# Redesigning a minibinder against an anti-sigma F factor antagonist

The target was the anti-sigma F factor antagonist of Carboxydothermus, from a protein family that regulates bacterial sporulation.

Target sequence: MEKEVKNKVLFVRITGEVDLKEADRLRREVDEIIENYPVKDIVFNLKNVDFIDSSGLGVILGRFKKIRSLGGRVYLASTNEKIKKILELSGFFRIMKGISREEEVWEEKAYEA

Starting binder, 63 residues: SSEARDDLRALLEFAAEAFGVSDLADQSPDELREIAARFMGGFFEPRPELRELIEEVIADIRA

Backbone model:
């Protein structure tokens, strides 16, 4: 898992399976960054994610609620078809923005301004 | 951890809205299990550790 903050956007690049153990790590590390850095938006880059269960979905939703309370948005980037269907069926795209590549977040923020 | 349970409870609440459920406490344990199972798309059995955590969340709701 790689993390980067640029211009108040936290990029979280996840690889492999987001199971209970990885979800616990993801929660702890993302929350630490939100608490210690000026973060308004999050991009979850799911390009290399092969599996996600309800623990992983719970972490994403929980961080959505935190970011929304700060007036920010959550973006879900680069999902494969399997992960995209899980997110669609879960209703996540009703409240989070799907983007093809994480760099598209800058275009999305320009339109929202 | 309590944070993991909070996230899963919020996820169950979010999922239940698709079934018209506004209060998880009004659901039986079996109904809560079905909401959790359908949220995963019905294709994946949770691993034992996650299943135990889901059961803990259901028990907390029913307490």
């Amino acid at each position: 898992m790689e993390k980067e903050v640029k211009n108040k956007v936290l990029f979280v690049r996840i690889t492999g399976e987001v199971d209970l153990k990885e979800a616990d790590r993801l929660r702890r590390e993302v929350d630490e960054i939100i608490e210690n850095y000026p973060v308004k938006d999050i991009v979850f880059n799911l390009k290399n994610v092969d599996f996600i269960d309800s623990s992983g979905l719970g972490v994403i939703l929980g961080r959505f609620k935190k970011i929304r309370s700060l007036g920010g948005r959550v973006y879900l980037a680069s999902t494969n078809e399997k992960i995209k269907k899980i997110l669609e069926l879960s209703g996540f795209f009703r409240i989070m923005k799907g983007i093809s590549r994480e760099e598209e977040v800058w275009e999305e923020k320009a339109y929202e301004a | 951890s309590s944070e993991a349970r909070d996230d899963l409870r919020a996820l169950l609440e979010f999922a239940a809205e698709a079934f018209g459920v506004s209060d998880l406490a009004d659901q039986s344990p079996d109904e809560l299990r079905e909401i959790a199972a359908r949220f995963m798309g019905g294709f994946f059995e949770p691993r034992p550790e996650l299943r135990e955590l889901i059961e803990e969340v259901i028990a907390d709701i029913r307490a």

The site centred on the target helix running through Ser54, Leu57, Gly58 and Leu61, beside a largely nonpolar patch around Ile86, Ser90 and Phe92. Charged target residues lined its edges, including Glu17, Asp19, Arg27, Arg63 and Arg94. All structures and binding effects described here came from computation, with none measured experimentally.

## 1. F14H + L50W

F14H + L50W was predicted to weaken binding severely. Phe14, on binder helix 1, had rested against target Leu61, Phe92 and Ile95, and Leu50, on helix 3, against target Asp53. The variant could not be placed reliably, so polarity at 14 and bulk at 50 both remained suspects.

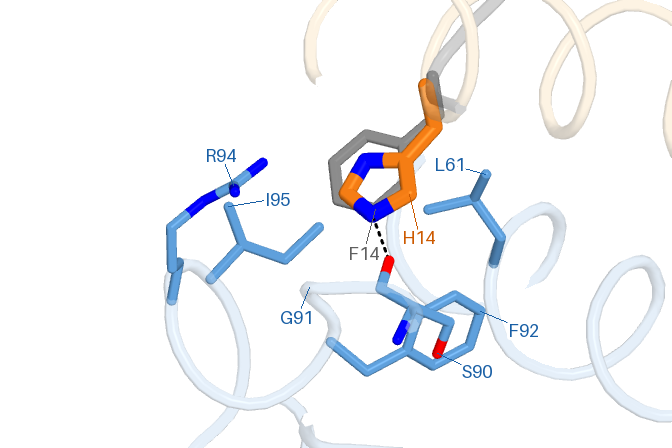
F14H near target Leu61, Phe92 and Ile95, with the old side chain gray, the new one orange and target residues blue. Dashes in these pictures mark polar contacts in a single prediction; the text counts only contacts that most of the models share.

## 2. M40D + P46K

With M40D + P46K, computed binding hardly moved. Met40 on binder helix 2 had leaned on target Ser54, whereas aspartate only grazed Asp53 and Ser54. Loop position 46 made no lasting contact either way. The starting design remained the running best.

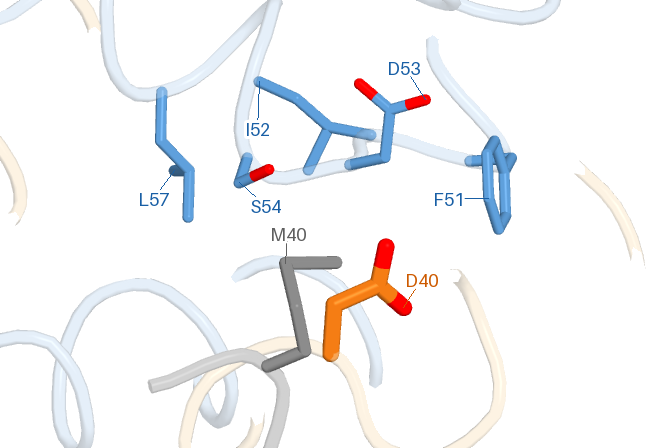
M40D beside target Asp53, Ser54 and Leu57.

## 3. L8R + F44W

L8R + F44W was expected to hurt badly. Binder Leu8, on helix 1, had touched target Ser54, and loop residue Phe44 had met target Phe51. Either larger side chain might have crowded the interface, but the modelled complex was too uncertain to tell.

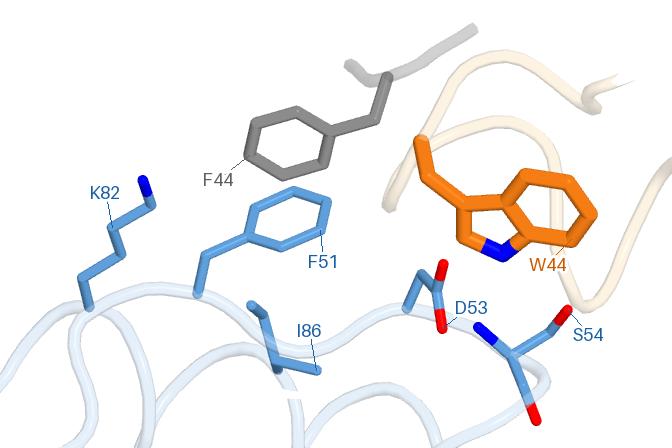
F44W near target Phe51, Lys82 and Ile86.

## 4. A18Q + F44S

A18Q + F44S was predicted to strengthen binding, and became the running best. On binder helix 1, Ala18 had made no stable contact, while the longer, polar glutamine hydrogen-bonded to target Arg94. Ser44 gave up most of the contact with target Phe51. The new bond was a plausible source of the gain, though neither change was tried alone.

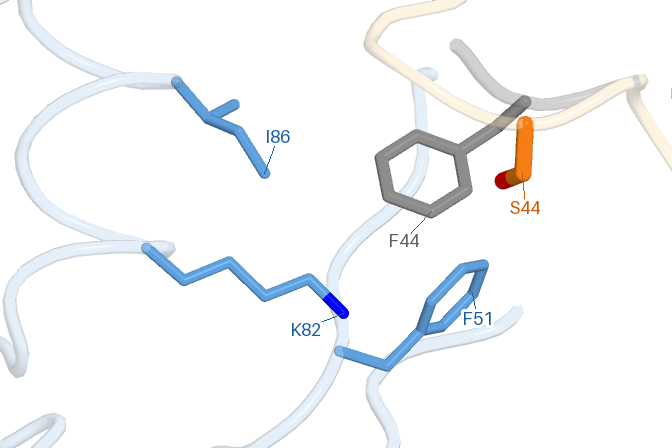
F44S with target Phe51, Lys82 and Ile86.

## 5. Q18S + L50G

Computed binding fell sharply with Q18S + L50G. Binder Ser18 still bonded to target Arg94, but Gly50 lost leucine's contact with target Asp53, and binder Phe43 left target Leu89. Glycine may have both removed useful surface and loosened helix 3.

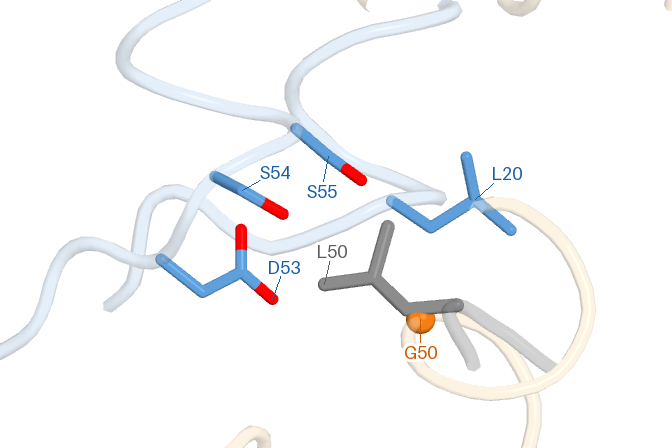
L50G near target Asp53, Ser54 and Ser55.

## 6. E49A + L50Q

E49A + L50Q, both on binder helix 3, was expected to hurt. Position 49 merely brushed target Leu20 before and after. Gln50 traded the contact with target Asp53 for hydrogen bonds to Ser54 and Ser55, while binder Leu8 lost Ser54. Those bonds apparently did not make up for the nonpolar contacts.

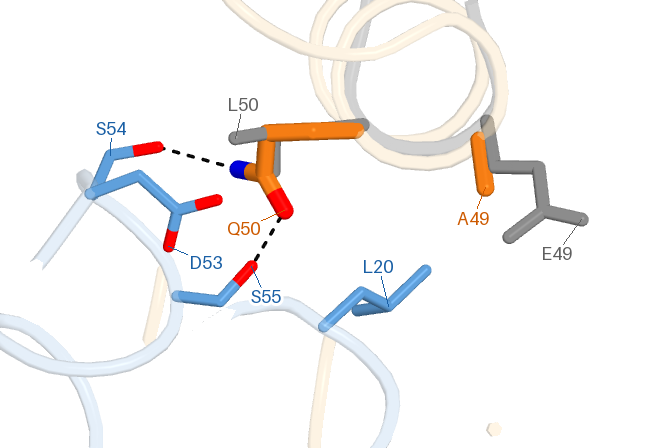
L50Q and E49A with target Leu20, Asp53, Ser54 and Ser55.

## 7. D7R + R47D

D7R + R47D was predicted to weaken binding drastically, leaving no trustworthy model of the complex. Asp7 on binder helix 1 had formed salt bridges with target Arg27 and Arg63, and loop residue Arg47 with target Glu17 and Asp19. Both reversals probably turned attraction into repulsion.

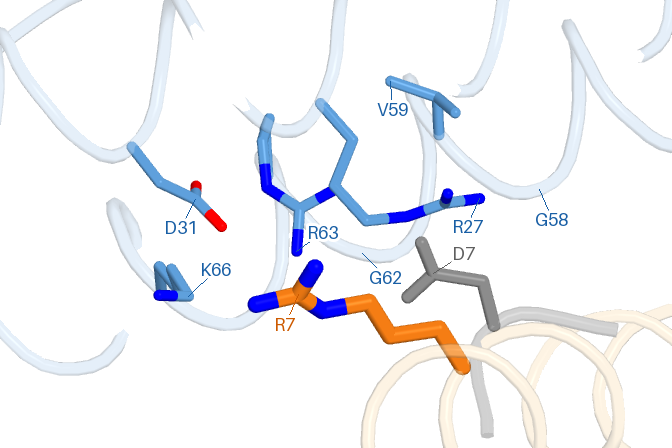
D7R, overlaid on the earlier design's pose, near target Arg27, Gly58 and Arg63.

## 8. L11Q + L53I

Computed binding went down with L11Q + L53I. Leu11 on binder helix 1 had nestled among target Ser54, Leu57, Gly58, Leu61 and Phe92. Glutamine bonded to the Gly58 backbone but lost Phe92, and its amide likely suited this greasy spot poorly. On helix 3, Ile53 made firmer contact with target Leu20.

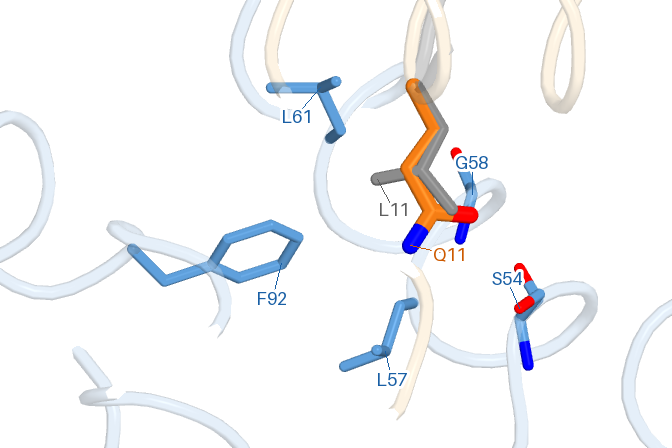
L11Q among target Leu57, Gly58, Leu61 and Phe92.

## 9. A4E + F39Q

A4E + F39Q left predicted binding about level. Glu4 on binder helix 1 brought a like charge near target Asp24, which alanine had only skimmed. On helix 2, Gln39 replaced the ring's contact with target Ser90 by a backbone hydrogen bond. Binder Met40 gained target Ile86 as Phe43 lost it, so gains and losses may have cancelled.

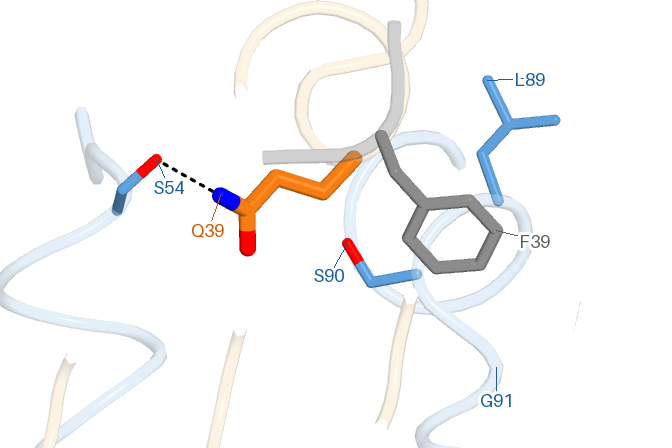
F39Q near target Leu89, Ser90 and Gly91.

## 10. D7N + F39L

D7N + F39L was expected to hurt greatly. Binder Leu39 still touched target Ser90, and Asn7 still lay against target Gly58, but the salt bridges to Arg27 and Arg63 were gone. Since asparagine closely matches aspartate in shape, the missing charge was the likeliest cause.

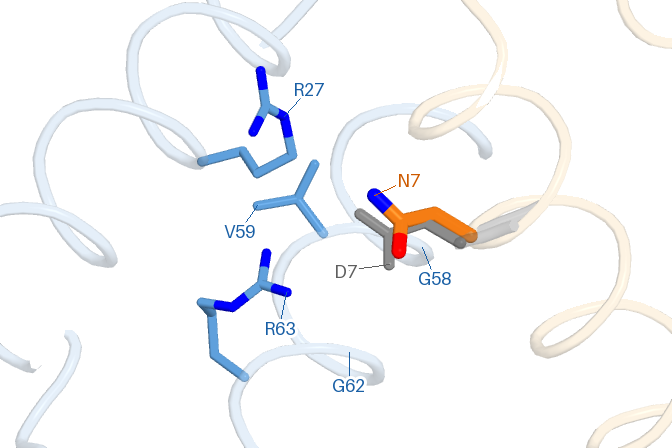
D7N with target Arg27, Gly58 and Arg63.

## 11. E3G + L8M

Computed binding went up with E3G + L8M, which was carried forward. On binder helix 1, position 3 stayed at the fringe of target Arg27, and Met8 kept leucine's contact with target Ser54. These contacts explained little. Binder Phe39 and Phe43 both gained target Leu57, although Phe43 lost Leu89, suggesting that helix 2 had settled differently.

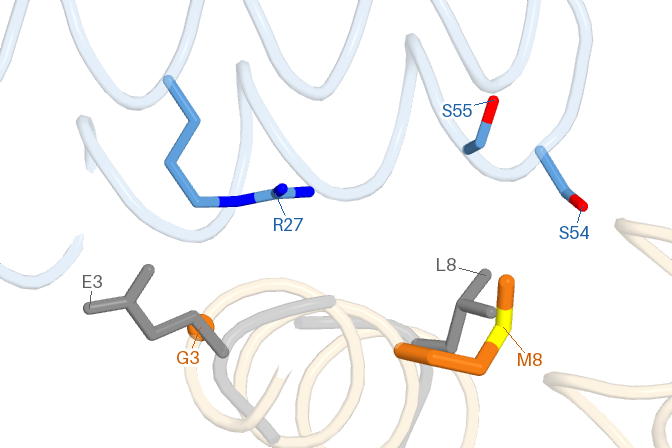
L8M and E3G near target Arg27, Ser54 and Ser55.

## 12. A4N + D7S

A4N + D7S was predicted to weaken binding greatly. Binder Asn4 hydrogen-bonded to target Asp24, and Ser7 touched target Gly58 and Val59 but lost aspartate's salt bridges. New links from binder Ser1 to target Arg27 and binder Glu13 to target Lys65 seemingly could not compensate.

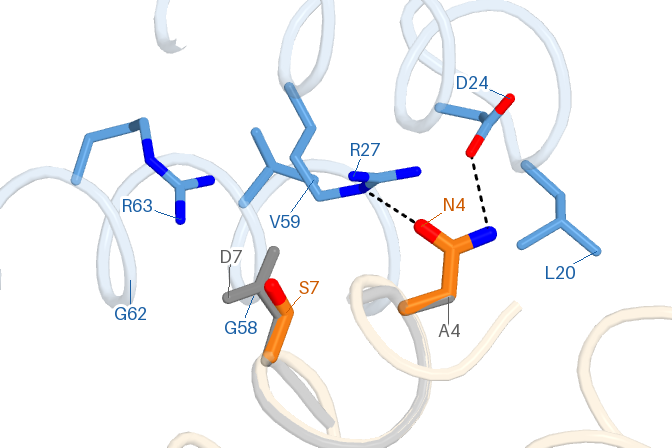
D7S and A4N with target Asp24, Arg27, Gly58 and Arg63.

## 13. G3I + Q18Y

G3I + Q18Y sent computed binding steeply down. Binder Ile3 reached target Arg27. Tyr18 lay across target Ser90, Gly91 and Arg94, without the hydrogen bond Gln18 had been making to the Ser90 backbone. Binder Met40 and Phe43 lost target Ser54 and Leu57 respectively, as though added bulk had shifted the binder.

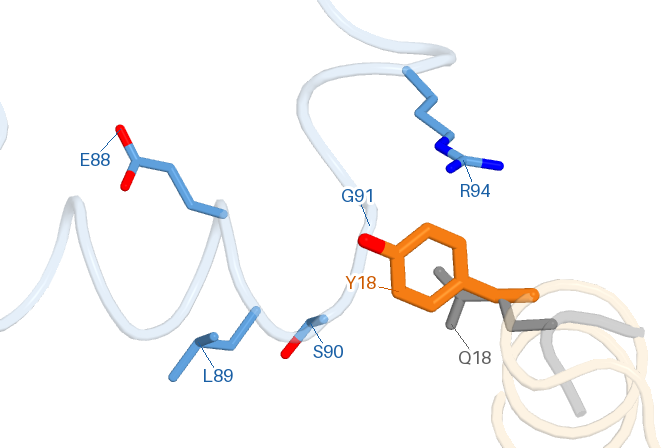
Q18Y near target Ser90, Gly91 and Arg94.

## 14. D7E + F43L

D7E + F43L had little predicted effect and was not kept. Binder Glu7 preserved the salt bridges to target Arg27 and Arg63, suggesting that charge mattered more than length. On helix 2, Leu43 retained phenylalanine's contacts with target Leu57 and Ile86 and added Asp53 and Ser54.

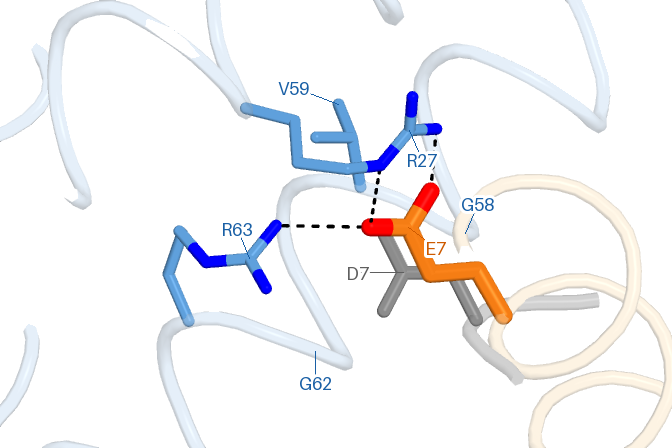
D7E with target Arg27, Val59 and Arg63.

## 15. L24V + F39Y

L24V + F39Y was expected to help, and became the running best. Binder loop position 24 had no persistent target contact before or after. Tyr39 lost target Leu57 but stayed against Ser90 and added a hydrogen bond to its backbone. Pairing a ring with a polar group may explain the gain, though an indirect effect of Val24 could not be excluded.

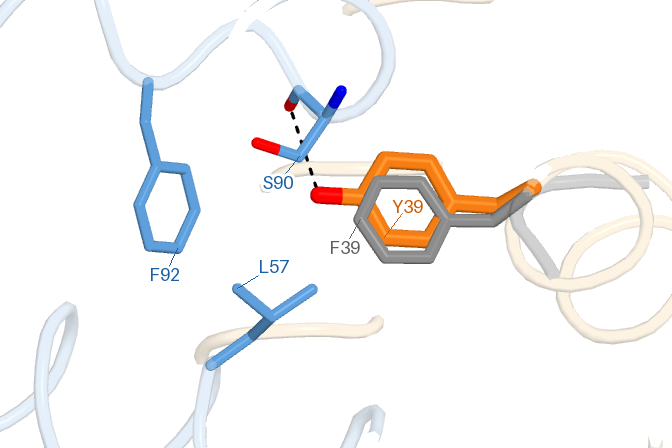
F39Y beside target Leu57, Ser90 and Phe92.

## 16. A10D + F43I

Computed binding held steady with A10D + F43I, so the running best stood. On binder helix 1, Asp10 formed a salt bridge with target Lys65, which alanine had scarcely reached. Ile43 kept target Leu57 and Ile86 but lost Ser90. The new bridge may have been too exposed to count for much.

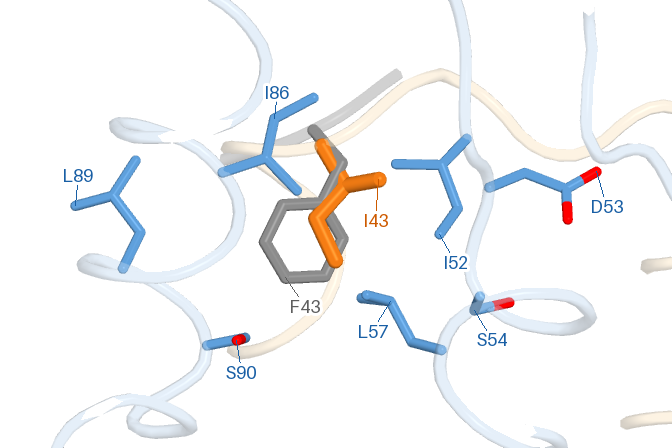
F43I near target Leu57, Ile86 and Ser90.

## 17. Q18R + E49A

Q18R + E49A was expected neither to help nor to hurt. Binder Arg18 touched target Ser90, but lost glutamine's hydrogen bonds and brought a like charge near Arg94. Ala49 loosened the contact with target Leu20, and binder Arg47 lost its bridge to target Asp19. The contacts did not explain why this was tolerated.

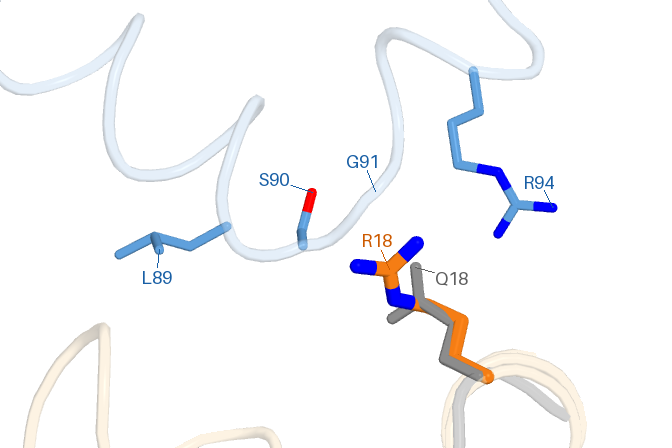
Q18R with target Ser90, Gly91 and Arg94.

## 18. D6A + F43I

Predicted binding was essentially unchanged by D6A + F43I. Position 6 on binder helix 1 stayed clear of the target, and Ile43 again held target Leu57 and Ile86 without Ser90. An aromatic ring therefore seemed unnecessary at 43.

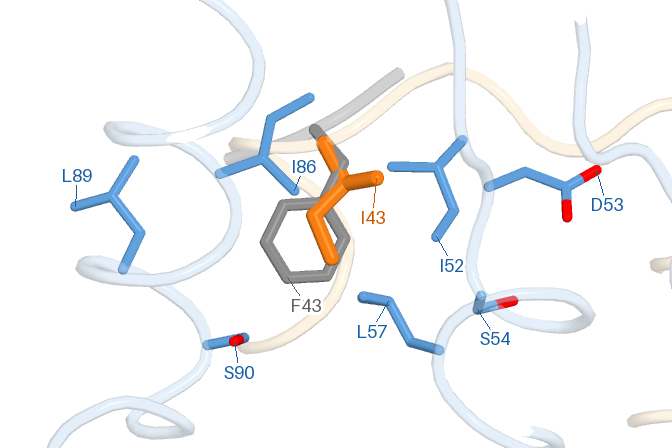
F43I with target Leu57, Ile86 and Leu89.

## 19. D7Y + Q18D

D7Y + Q18D was predicted to weaken binding severely, and no dependable complex emerged. The changes removed the binder side chains that had paired with target Arg27 and Arg63 and bonded to Ser90 and Arg94. A bulky, uncharged ring at 7 was the stronger suspect.

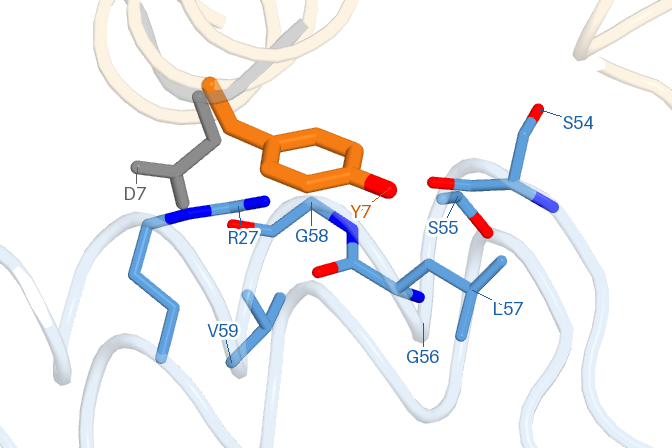
D7Y, overlaid on the earlier design's pose, near target Arg27, Gly58 and Val59.

## What the target wants from a binder

The best design was variant 15, carrying E3G + L8M + A18Q + L24V + F39Y + F44S. Its computed binding was far stronger than the start's, and its interface was modelled with confidence.

Final sequence: SSGARDDMRALLEFAAEQFGVSDVADQSPDELREIAARYMGGFSEPRPELRELIEEVIADIRA

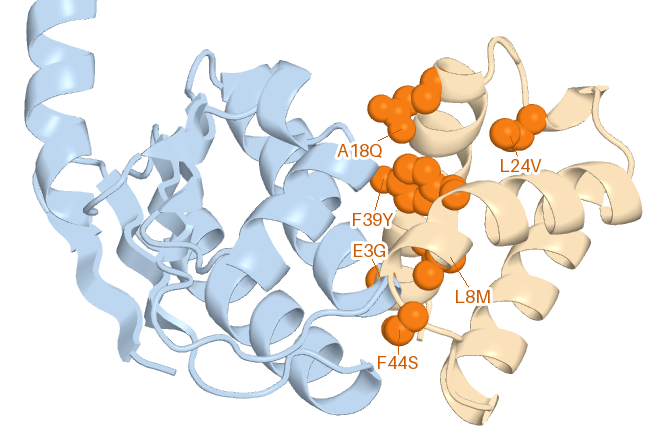
The final complex, with the target pale blue, the binder pale orange and side chains differing from the start as orange spheres.

Changes always came in pairs, so each positional preference was an inference. Most consistently, the predictions favored an acid at binder position 7, facing target Arg27 and Arg63. Aspartate and glutamate both served, while every variant without that charge fared far worse. Binder Arg47 supplied the complementary charge for target Glu17 and Asp19.

Across the centre, they favored nonpolar binder side chains: Leu11 and Phe14 against target Leu61 and Phe92, Met8 against Ser54, Leu50 beside Asp53, and phenylalanine, leucine or isoleucine at 43 against Leu57 and Ile86. Around target Ser90 and Arg94, they favored hydrogen bonds from binder Gln18 and Tyr39, although arginine at 18 and glutamine at 39 were tolerated.

The predictions argued against reversing the charge pairs, putting polar residues at binder positions 11, 14 or 50, using glycine at 50, and adding large rings at 7, 18, 44 or 50. Extra polar contacts alone did not reliably raise computed binding.